# Side-chain replacements in a minibinder against a bacterial ArsR-family transcriptional regulator

Target sequence: MDDALRAVADPTRRAIMELVRDGERSAGELARNFPGISRPAVSQHLRVLADAGLVDVRRDGNRRLYALRPEGLDDAAGFIERMWSAQLRRLKEAVENE

Starting binder sequence: FSLDLKSASPKELKEKILLIIEAAEGGGPFEAFDGLKQVLAELPPDDPIAEFLSDAIEIGEAFLALLAIIYGEDFEEEEEEDQ

Co-folded model of the target and the binder:
Amino acid sequence: MDDALRAVADPTRRAIMELVRDGERSAGELARNFPGISRPAVSQHLRVLADAGLVDVRRDGNRRLYALRPEGLDDAAGFIERMWSAQLRRLKEAVENE
Amino acid sequence: FSLDLKSASPKELKEKILLIIEAAEGGGPFEAFDGLKQVLAELPPDDPIAEFLSDAIEIGEAFLALLAIIYGEDFEEEEEEDQ
Repeated sequence: MDDALRAVADPTRRAIMELVRDGERSAGELARNFPGISRPAVSQHLRVLADAGLVDVRRDGNRRLYALRPEGLDDAAGFIERMWSAQLRRLKEAVENE
Repeated sequence: FSLDLKSASPKELKEKILLIIEAAEGGGPFEAFDGLKQVLAELPPDDPIAEFLSDAIEIGEAFLALLAIIYGEDFEEEEEEDQ
């Protein structure tokens, strides 16, 4: 399964992406927006987003700053659009073979 | 789409799926997504087509969510109307 699809499916990760859309944030700054989620859990969400190519990470002294990666967002949108088209074709074929 | 789906037979639901896909080929993926969800809600859960619909809906949700992040400003304001 593609990493981008899984990364975008989670509502917390979508909220994180919205928070960093307009600027860089540290994991600590992001965690303040999710008081019901532990700091390590927020860091894990960020790792999933970075592994999927949706955020960049930059070191700033002893902390990491996360920002949306515009090229990664475009790539993910194109990939998921192709998955959507392929799944519609599979669905059509499944219905027609009934 | 949804007007006749409440009592539609499985055959009628599948014919509706084909119409929805044809419309999506015309460049209306947003409408196709909503129509497929309505069909899934009426389809027997053990129908083999249900898995294909579920997969399509999951992919469509991810797609729409990503577009919302990329474009950001549109959804709530349009939903609340223009005024």

All structures and binding effects described here were computed, not measured.

## Glu25→Asp and Ala32→Gly

With Glu25→Asp and Ala32→Gly, the binder likely ranked alongside the running best, at this point the starting design. Binder position 25, in helix 1, made no lasting target contact with either acid. In helix 2, glycine gave up alanine's faint touch on target Trp84, apparently at little cost. Neither replacement was kept.

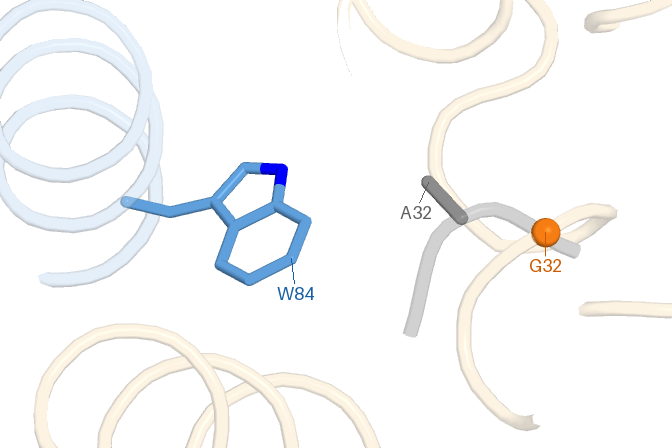
Ala32→Gly beside target Trp84, with the old side chain gray, the new one orange and target residues blue. Only one of the repeated predictions is pictured each time, with dashes for its possible hydrogen bonds; some don't hold up in repeat predictions, and the text doesn't count them.

## Lys14→Ala and Leu18→Trp

Once Lys14→Ala and Leu18→Trp were introduced, binding was expected to fall sharply. In binder helix 1, Lys14 had lain against target Val95 and paired with Glu98, while Leu18 had met target Lys92 and Val95. The variant could not be placed reliably and was discarded. The lost charge, the bulky indole or both may have been responsible.

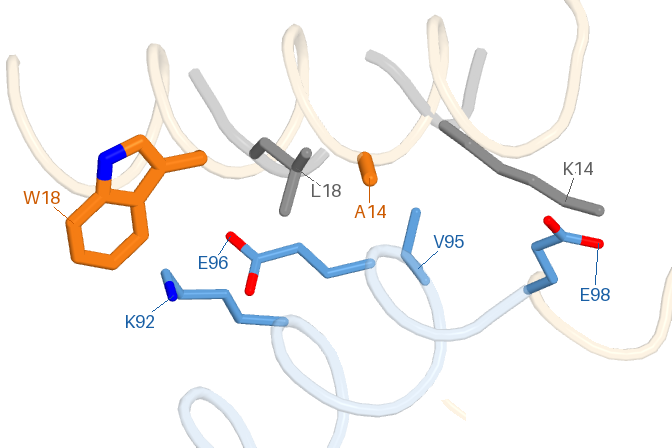
Leu18→Trp and Lys14→Ala with target Lys92, Val95, Glu96 and Glu98.

## Leu36→Glu and Ala68→Leu

Our model suggested that Leu36→Glu with Ala68→Leu severely hindered recognition. Binder Leu36, in helix 2, had grazed target Trp84, Leu88 and Leu91; Ala68, in helix 3, had no regular partner. No dependable complex emerged, and the pair was dropped. A carboxylate would suit that hydrophobic patch poorly, although its effect was not isolated.

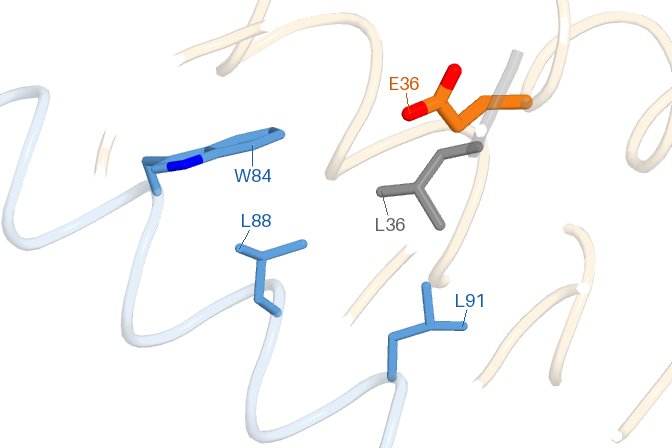
Leu36→Glu with target Trp84, Leu88 and Leu91.

## Ile49→Val

In silico, Ile49→Val left affinity about the same. The shorter side chain in binder helix 3 still rested on target Ala94 and Val95 but no longer reached Glu98, suggesting that this last contact mattered little. Isoleucine stayed.

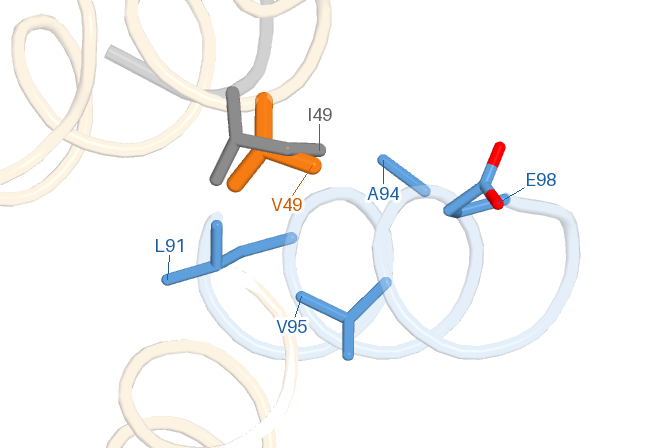
Ile49→Val with target Leu91, Ala94, Val95 and Glu98.

## Ala56→Gly

For the Ala56→Gly variant, binding probably deteriorated greatly. Binder Ala56, in helix 3, had only brushed target Trp84 and Gln87, yet without its methyl group the binding mode became uncertain. Glycine may have loosened the helix or left a gap in a close fit. Alanine was retained.

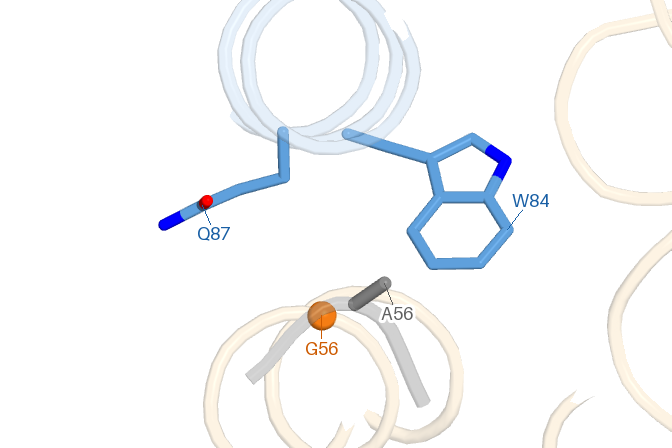
Ala56→Gly with target Trp84 and Gln87.

## Phe33→Ile and Ala62→Arg

Phe33→Ile with Ala62→Arg gave a binder likely on par with the running best. Binder position 33, in helix 2, stayed clear of the target. In helix 3, Ala62 had skimmed target Leu5 and Val8; arginine lay against both and Ala9, and hydrogen-bonded to the Leu5 backbone. Binder Ile21 also gained target Leu88, but binder Phe52 and Asp55 lost their contacts with Gln87. Gains and losses may have cancelled, and the pair was not adopted.

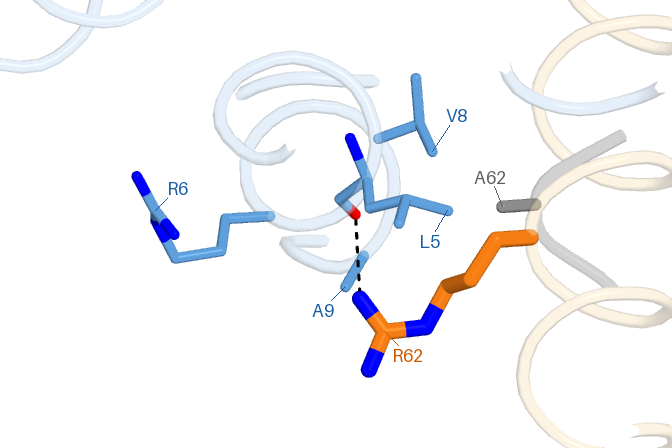
Ala62→Arg with target Leu5, Arg6, Val8 and Ala9.

## Ala56→Glu and Gly72→Tyr

With Ala56→Glu and Gly72→Tyr, the binder likely ranked far below the running best. Glutamate brought bulk and charge beside target Trp84 and Gln87, while tyrosine replaced a flexible loop residue that had just reached target Arg21. Either could explain why no convincing complex formed, and both were discarded.

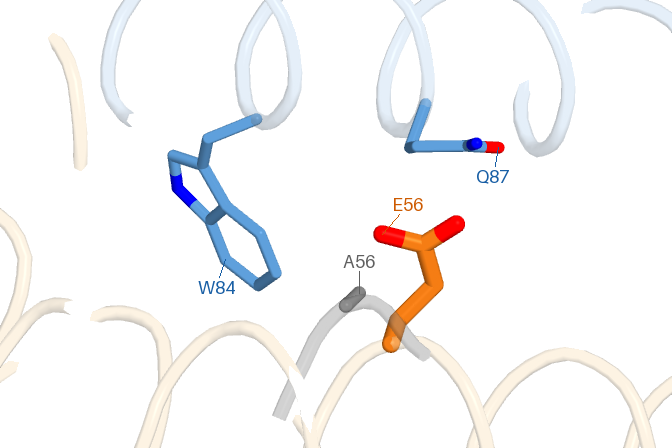
Ala56→Glu with target Trp84 and Gln87.

## Leu53→Val and Ala68→Asp

Once Leu53→Val and Ala68→Asp were made in helix 3, binding was expected to stay level. Valine preserved leucine's hydrophobic contact with target Leu91, and binder Leu36 settled against target Trp84. Aspartate, where alanine had lacked a partner, came near the like-charged target Glu18. The pair was tolerated but not carried forward.

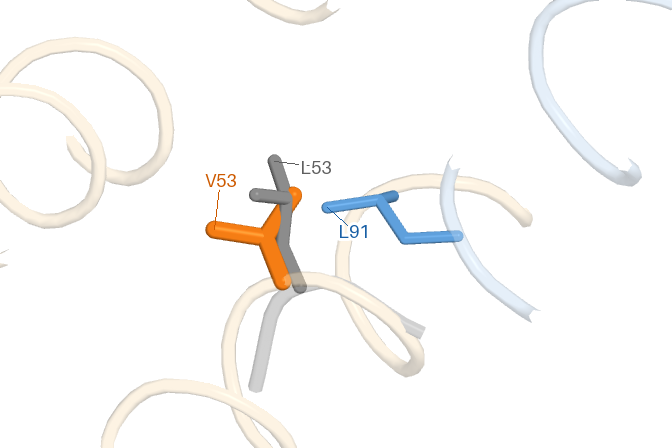
Leu53→Val with target Leu91.

## Asp55→Lys and Phe63→Leu

Our model suggested that Asp55→Lys with Phe63→Leu enhanced recognition. Both lay in binder helix 3. Lysine rested on target Gln87 as aspartate had, while leucine kept phenylalanine's contacts with target Ile80 and Glu81 and added Trp84. The branched side chain may have fitted better, though the charge reversal could also have contributed. This variant became the running best.

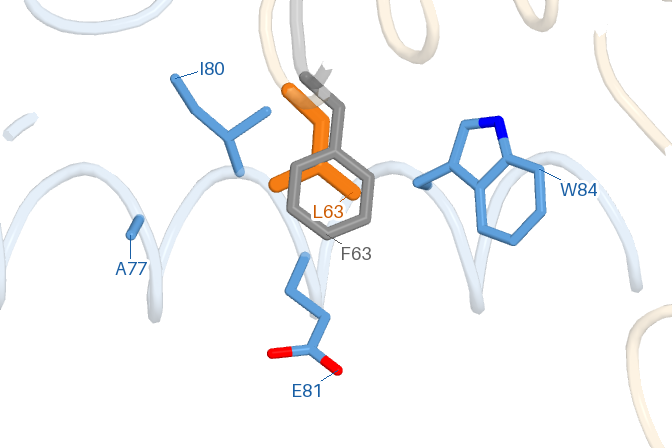
Phe63→Leu with target Ala77, Ile80, Glu81 and Trp84.

## Ile49→Met and Lys55→Asn

In silico, Ile49→Met with Lys55→Asn lowered affinity. Methionine held target Ala94 and Val95 but lost Glu98, and asparagine still met target Gln87. Valine had lost the same Glu98 contact without a predicted penalty, so the contacts did not explain the decline. Neither replacement was kept.

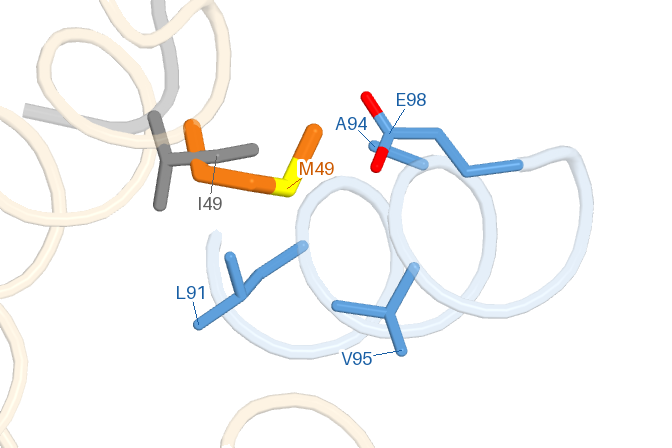
Ile49→Met with target Leu91, Ala94, Val95 and Glu98.

## Ala56→Leu

For the Ala56→Leu variant, binding probably weakened. Leucine turned light touches on target Trp84, Gln87 and Leu88 into firm packing, and binder Ala24 gained target Leu88. However, binder Leu18 lost target Lys92, and binder Leu63 lost target Trp84. The extra bulk seemed to unseat other parts of the interface, and alanine remained.

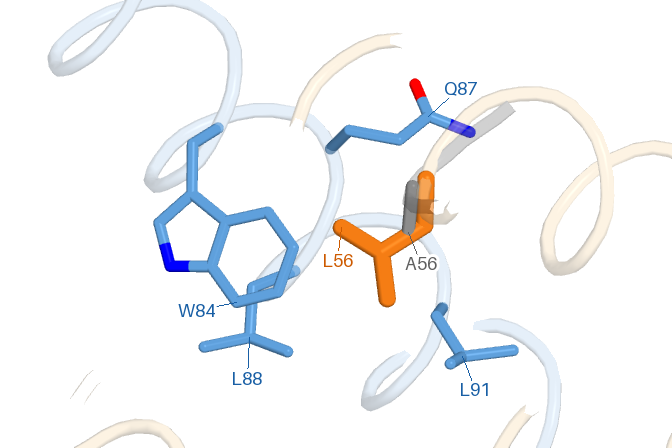
Ala56→Leu with target Trp84, Gln87, Leu88 and Leu91.

## Phe33→Tyr

Phe33→Tyr yielded what was likely a better binder than the running best. Tyrosine only grazed target Trp84, where phenylalanine had made no lasting contact. Elsewhere, binder Leu36 closed on target Leu91, and binder Glu61 formed a salt bridge with target Arg14. The benefit may therefore have come indirectly, through the seating of the helices. Tyr33 joined the running best.

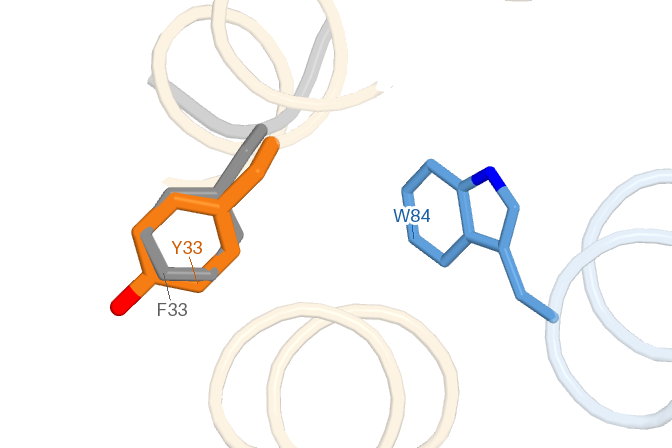
Phe33→Tyr with target Trp84.

## Leu18→His and Ala56→Gly

With Leu18→His and Ala56→Gly, the binder likely ranked well below the running best. Histidine kept target Lys92 and traded Val95 for a hydrogen-bonded contact with Glu96, while glycine lost alanine's touch on target Leu88. Binder Glu25 paired with target Lys92, but binder Phe52 left target Arg90 and Leu91, and the Glu61 bridge to target Arg14 broke. Since Gly56 alone had been predicted to do great harm, histidine could not be judged separately. Both were dropped.

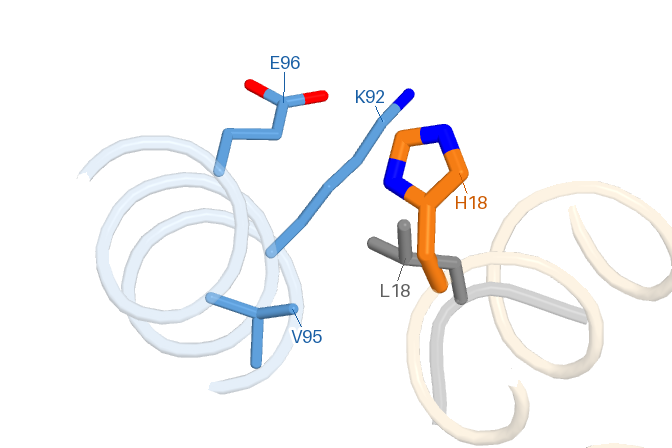
Leu18→His with target Lys92, Val95 and Glu96.

## Ile70→Arg

Once Ile70→Arg was made in helix 3, binding was expected to hold steady. Arginine preserved isoleucine's contact with target Leu73, reached target Pro70 and formed a salt bridge with Asp74. Binder Leu66 and Ile69 gained target Leu73 and Arg14, respectively. The new ion pair may have barely repaid the cost of shedding water, and isoleucine stayed.

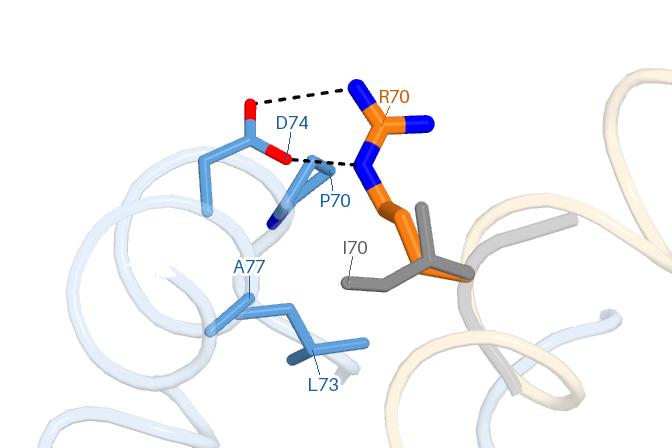
Ile70→Arg with target Pro70, Leu73, Asp74 and Ala77.

## Pro29→Tyr and Phe52→Asp

Our model suggested that Pro29→Tyr with Phe52→Asp did not appreciably affect recognition. In binder helix 2, tyrosine kept proline's contact with target Trp84 and hydrogen-bonded to Glu81. In helix 3, aspartate lost phenylalanine's packing against target Arg90 and Ala94, but retained Leu91 and the backbone hydrogen bond to Gln87, which its side chain now also bonded. Binder Ala56 gained a backbone hydrogen bond to target Trp84, while binder Leu36 and Ile69 lost target Leu91 and Glu18, respectively. Polar gains apparently offset lost packing, and the pair was not kept.

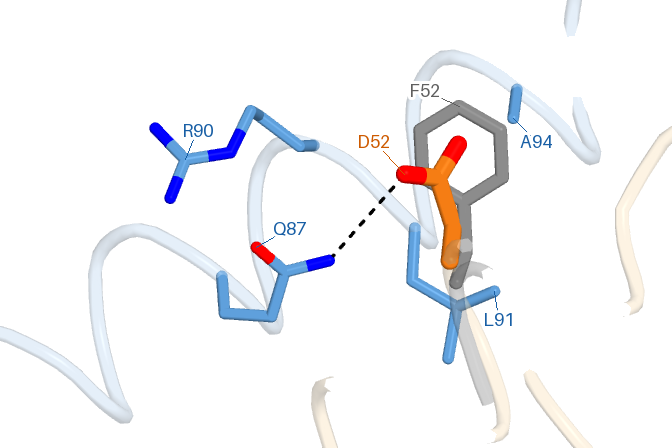
Phe52→Asp with target Gln87, Arg90, Leu91 and Ala94.

## Ala32→Asp and Ile70→Trp

In silico, Ala32→Asp with Ile70→Trp lowered affinity steeply. Binder Ala32 had by now settled against target Trp84, a contact aspartate lost; tryptophan met target Leu73 just as isoleucine had. Binder Ile69 gained target Arg14, but binder Pro29, Leu36 and Glu61 parted from target Trp84, Leu91 and Arg14, respectively. A charge beside Trp84 may have displaced helix 2, though the bulky Trp70 could have shared the blame. Both were discarded.

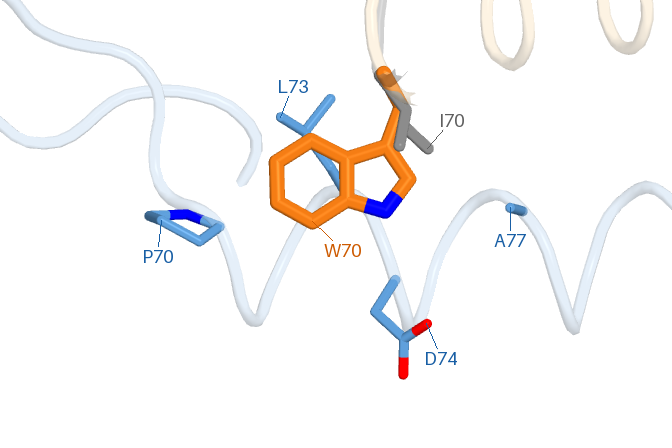
Ile70→Trp with target Pro70, Leu73, Asp74 and Ala77.

## Lys14→Arg and Leu64→Val

For the variant carrying Lys14→Arg and Leu64→Val, binding probably improved. Arginine kept lysine's contact with target Val95 and its salt bridge to Glu98, and now also lay against that glutamate. Binder position 64, in helix 3, had no regular target partner before or after. The broad guanidinium group offered a plausible explanation, but an internal effect of valine could not be excluded. Both entered the running best.

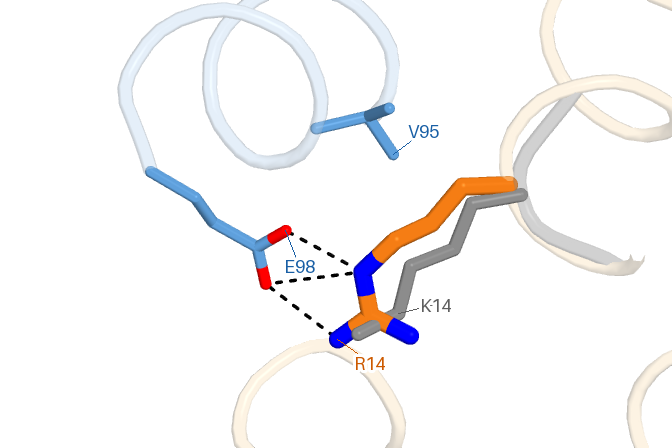
Lys14→Arg with target Val95 and Glu98.

## Ala32→Leu and Ala56→Lys

Ala32→Leu with Ala56→Lys produced what was likely a much poorer binder. Both binder alanines had adjoined target Trp84, with Ala56 also near Gln87. Enlarging them left no trustworthy binding mode, perhaps through crowding around the indole. The pair was rejected.

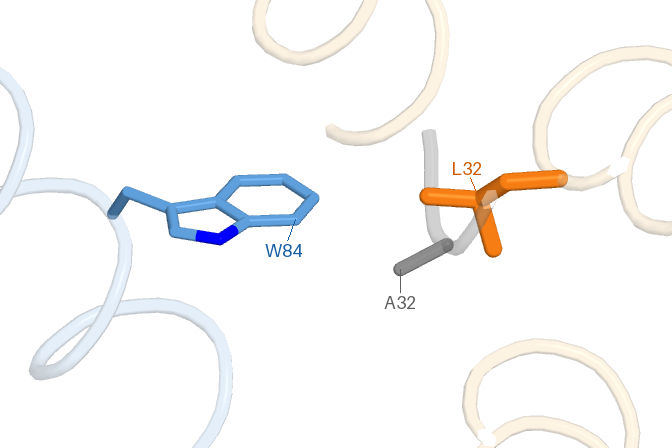
Ala32→Leu beside target Trp84, with the variant laid onto the earlier design's pose.

## Ile70→Tyr

With Ile70→Tyr, the binder likely ranked below the running best. Tyrosine kept target Leu73 and added packing and a hydrogen bond with Asp74, so the contacts did not account for the decline. A rigid ring may have fitted less easily than isoleucine or the flexible arginine. Ile70 was retained.

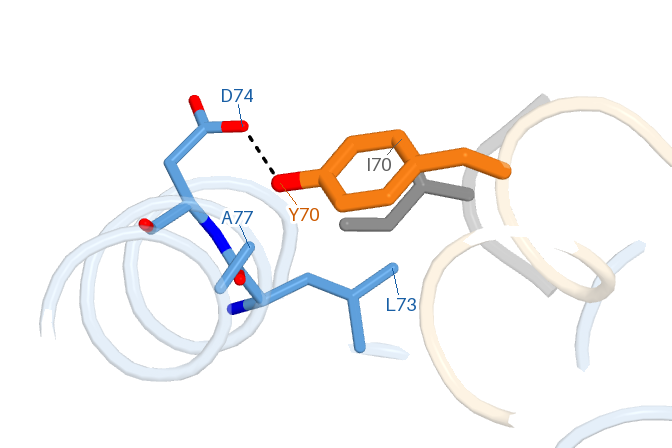
Ile70→Tyr with target Leu73, Asp74 and Ala77.

## The final design

The best design overall carried Lys14→Arg, Phe33→Tyr, Asp55→Lys, Phe63→Leu and Leu64→Val. Its interface was modelled with confidence, and it was predicted to bind far better than the starting design.

Final binder sequence: FSLDLKSASPKELREKILLIIEAAEGGGPFEAYDGLKQVLAELPPDDPIAEFLSKAIEIGEALVALLAIIYGEDFEEEEEEDQ

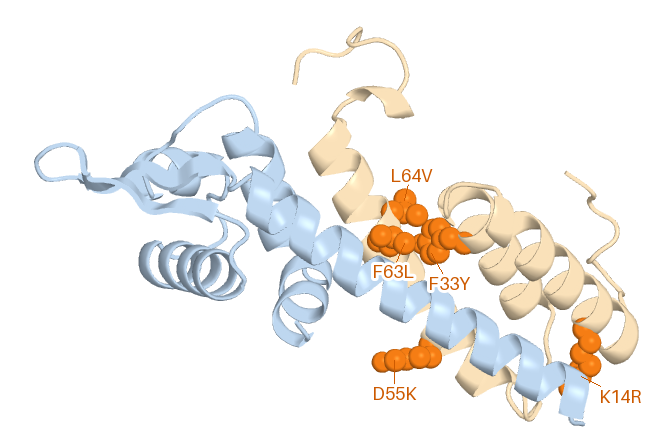
The final complex, with the target pale blue, the binder pale orange and side chains differing from the start as orange spheres.

## What the predictions favored

The predictions favored a largely hydrophobic face along the target's C-terminal helical stretch. Binder Ile17, Leu18, Ile21, Ile49, Phe52 and Leu53 covered the region from target Leu88 to Val95, while Pro29, Ala32, Leu36, Ile59 and Leu63 surrounded target Trp84. Binder Leu66, Ile69 and Ile70 extended the interface to target Val8, Met17 and Leu73, respectively. Valine was tolerated at binder positions 49 and 53.

Binder position 56 favored alanine, since both glycine and leucine weakened predicted binding on their own. Position 33 favored tyrosine over phenylalanine. A basic residue at binder position 14, facing target Glu98, and leucine at 63 were also supported, although the gains with Arg14 and Leu63 each came with a second replacement.

The predictions argued against aromatic rings at binder position 70 and, less conclusively, against charge or bulk at 32, charge at 36 or 56, and tryptophan at 18. Added hydrogen bonds and salt bridges were no guarantee of better predicted binding; the favored designs preserved the close fit around target Trp84 and Leu91.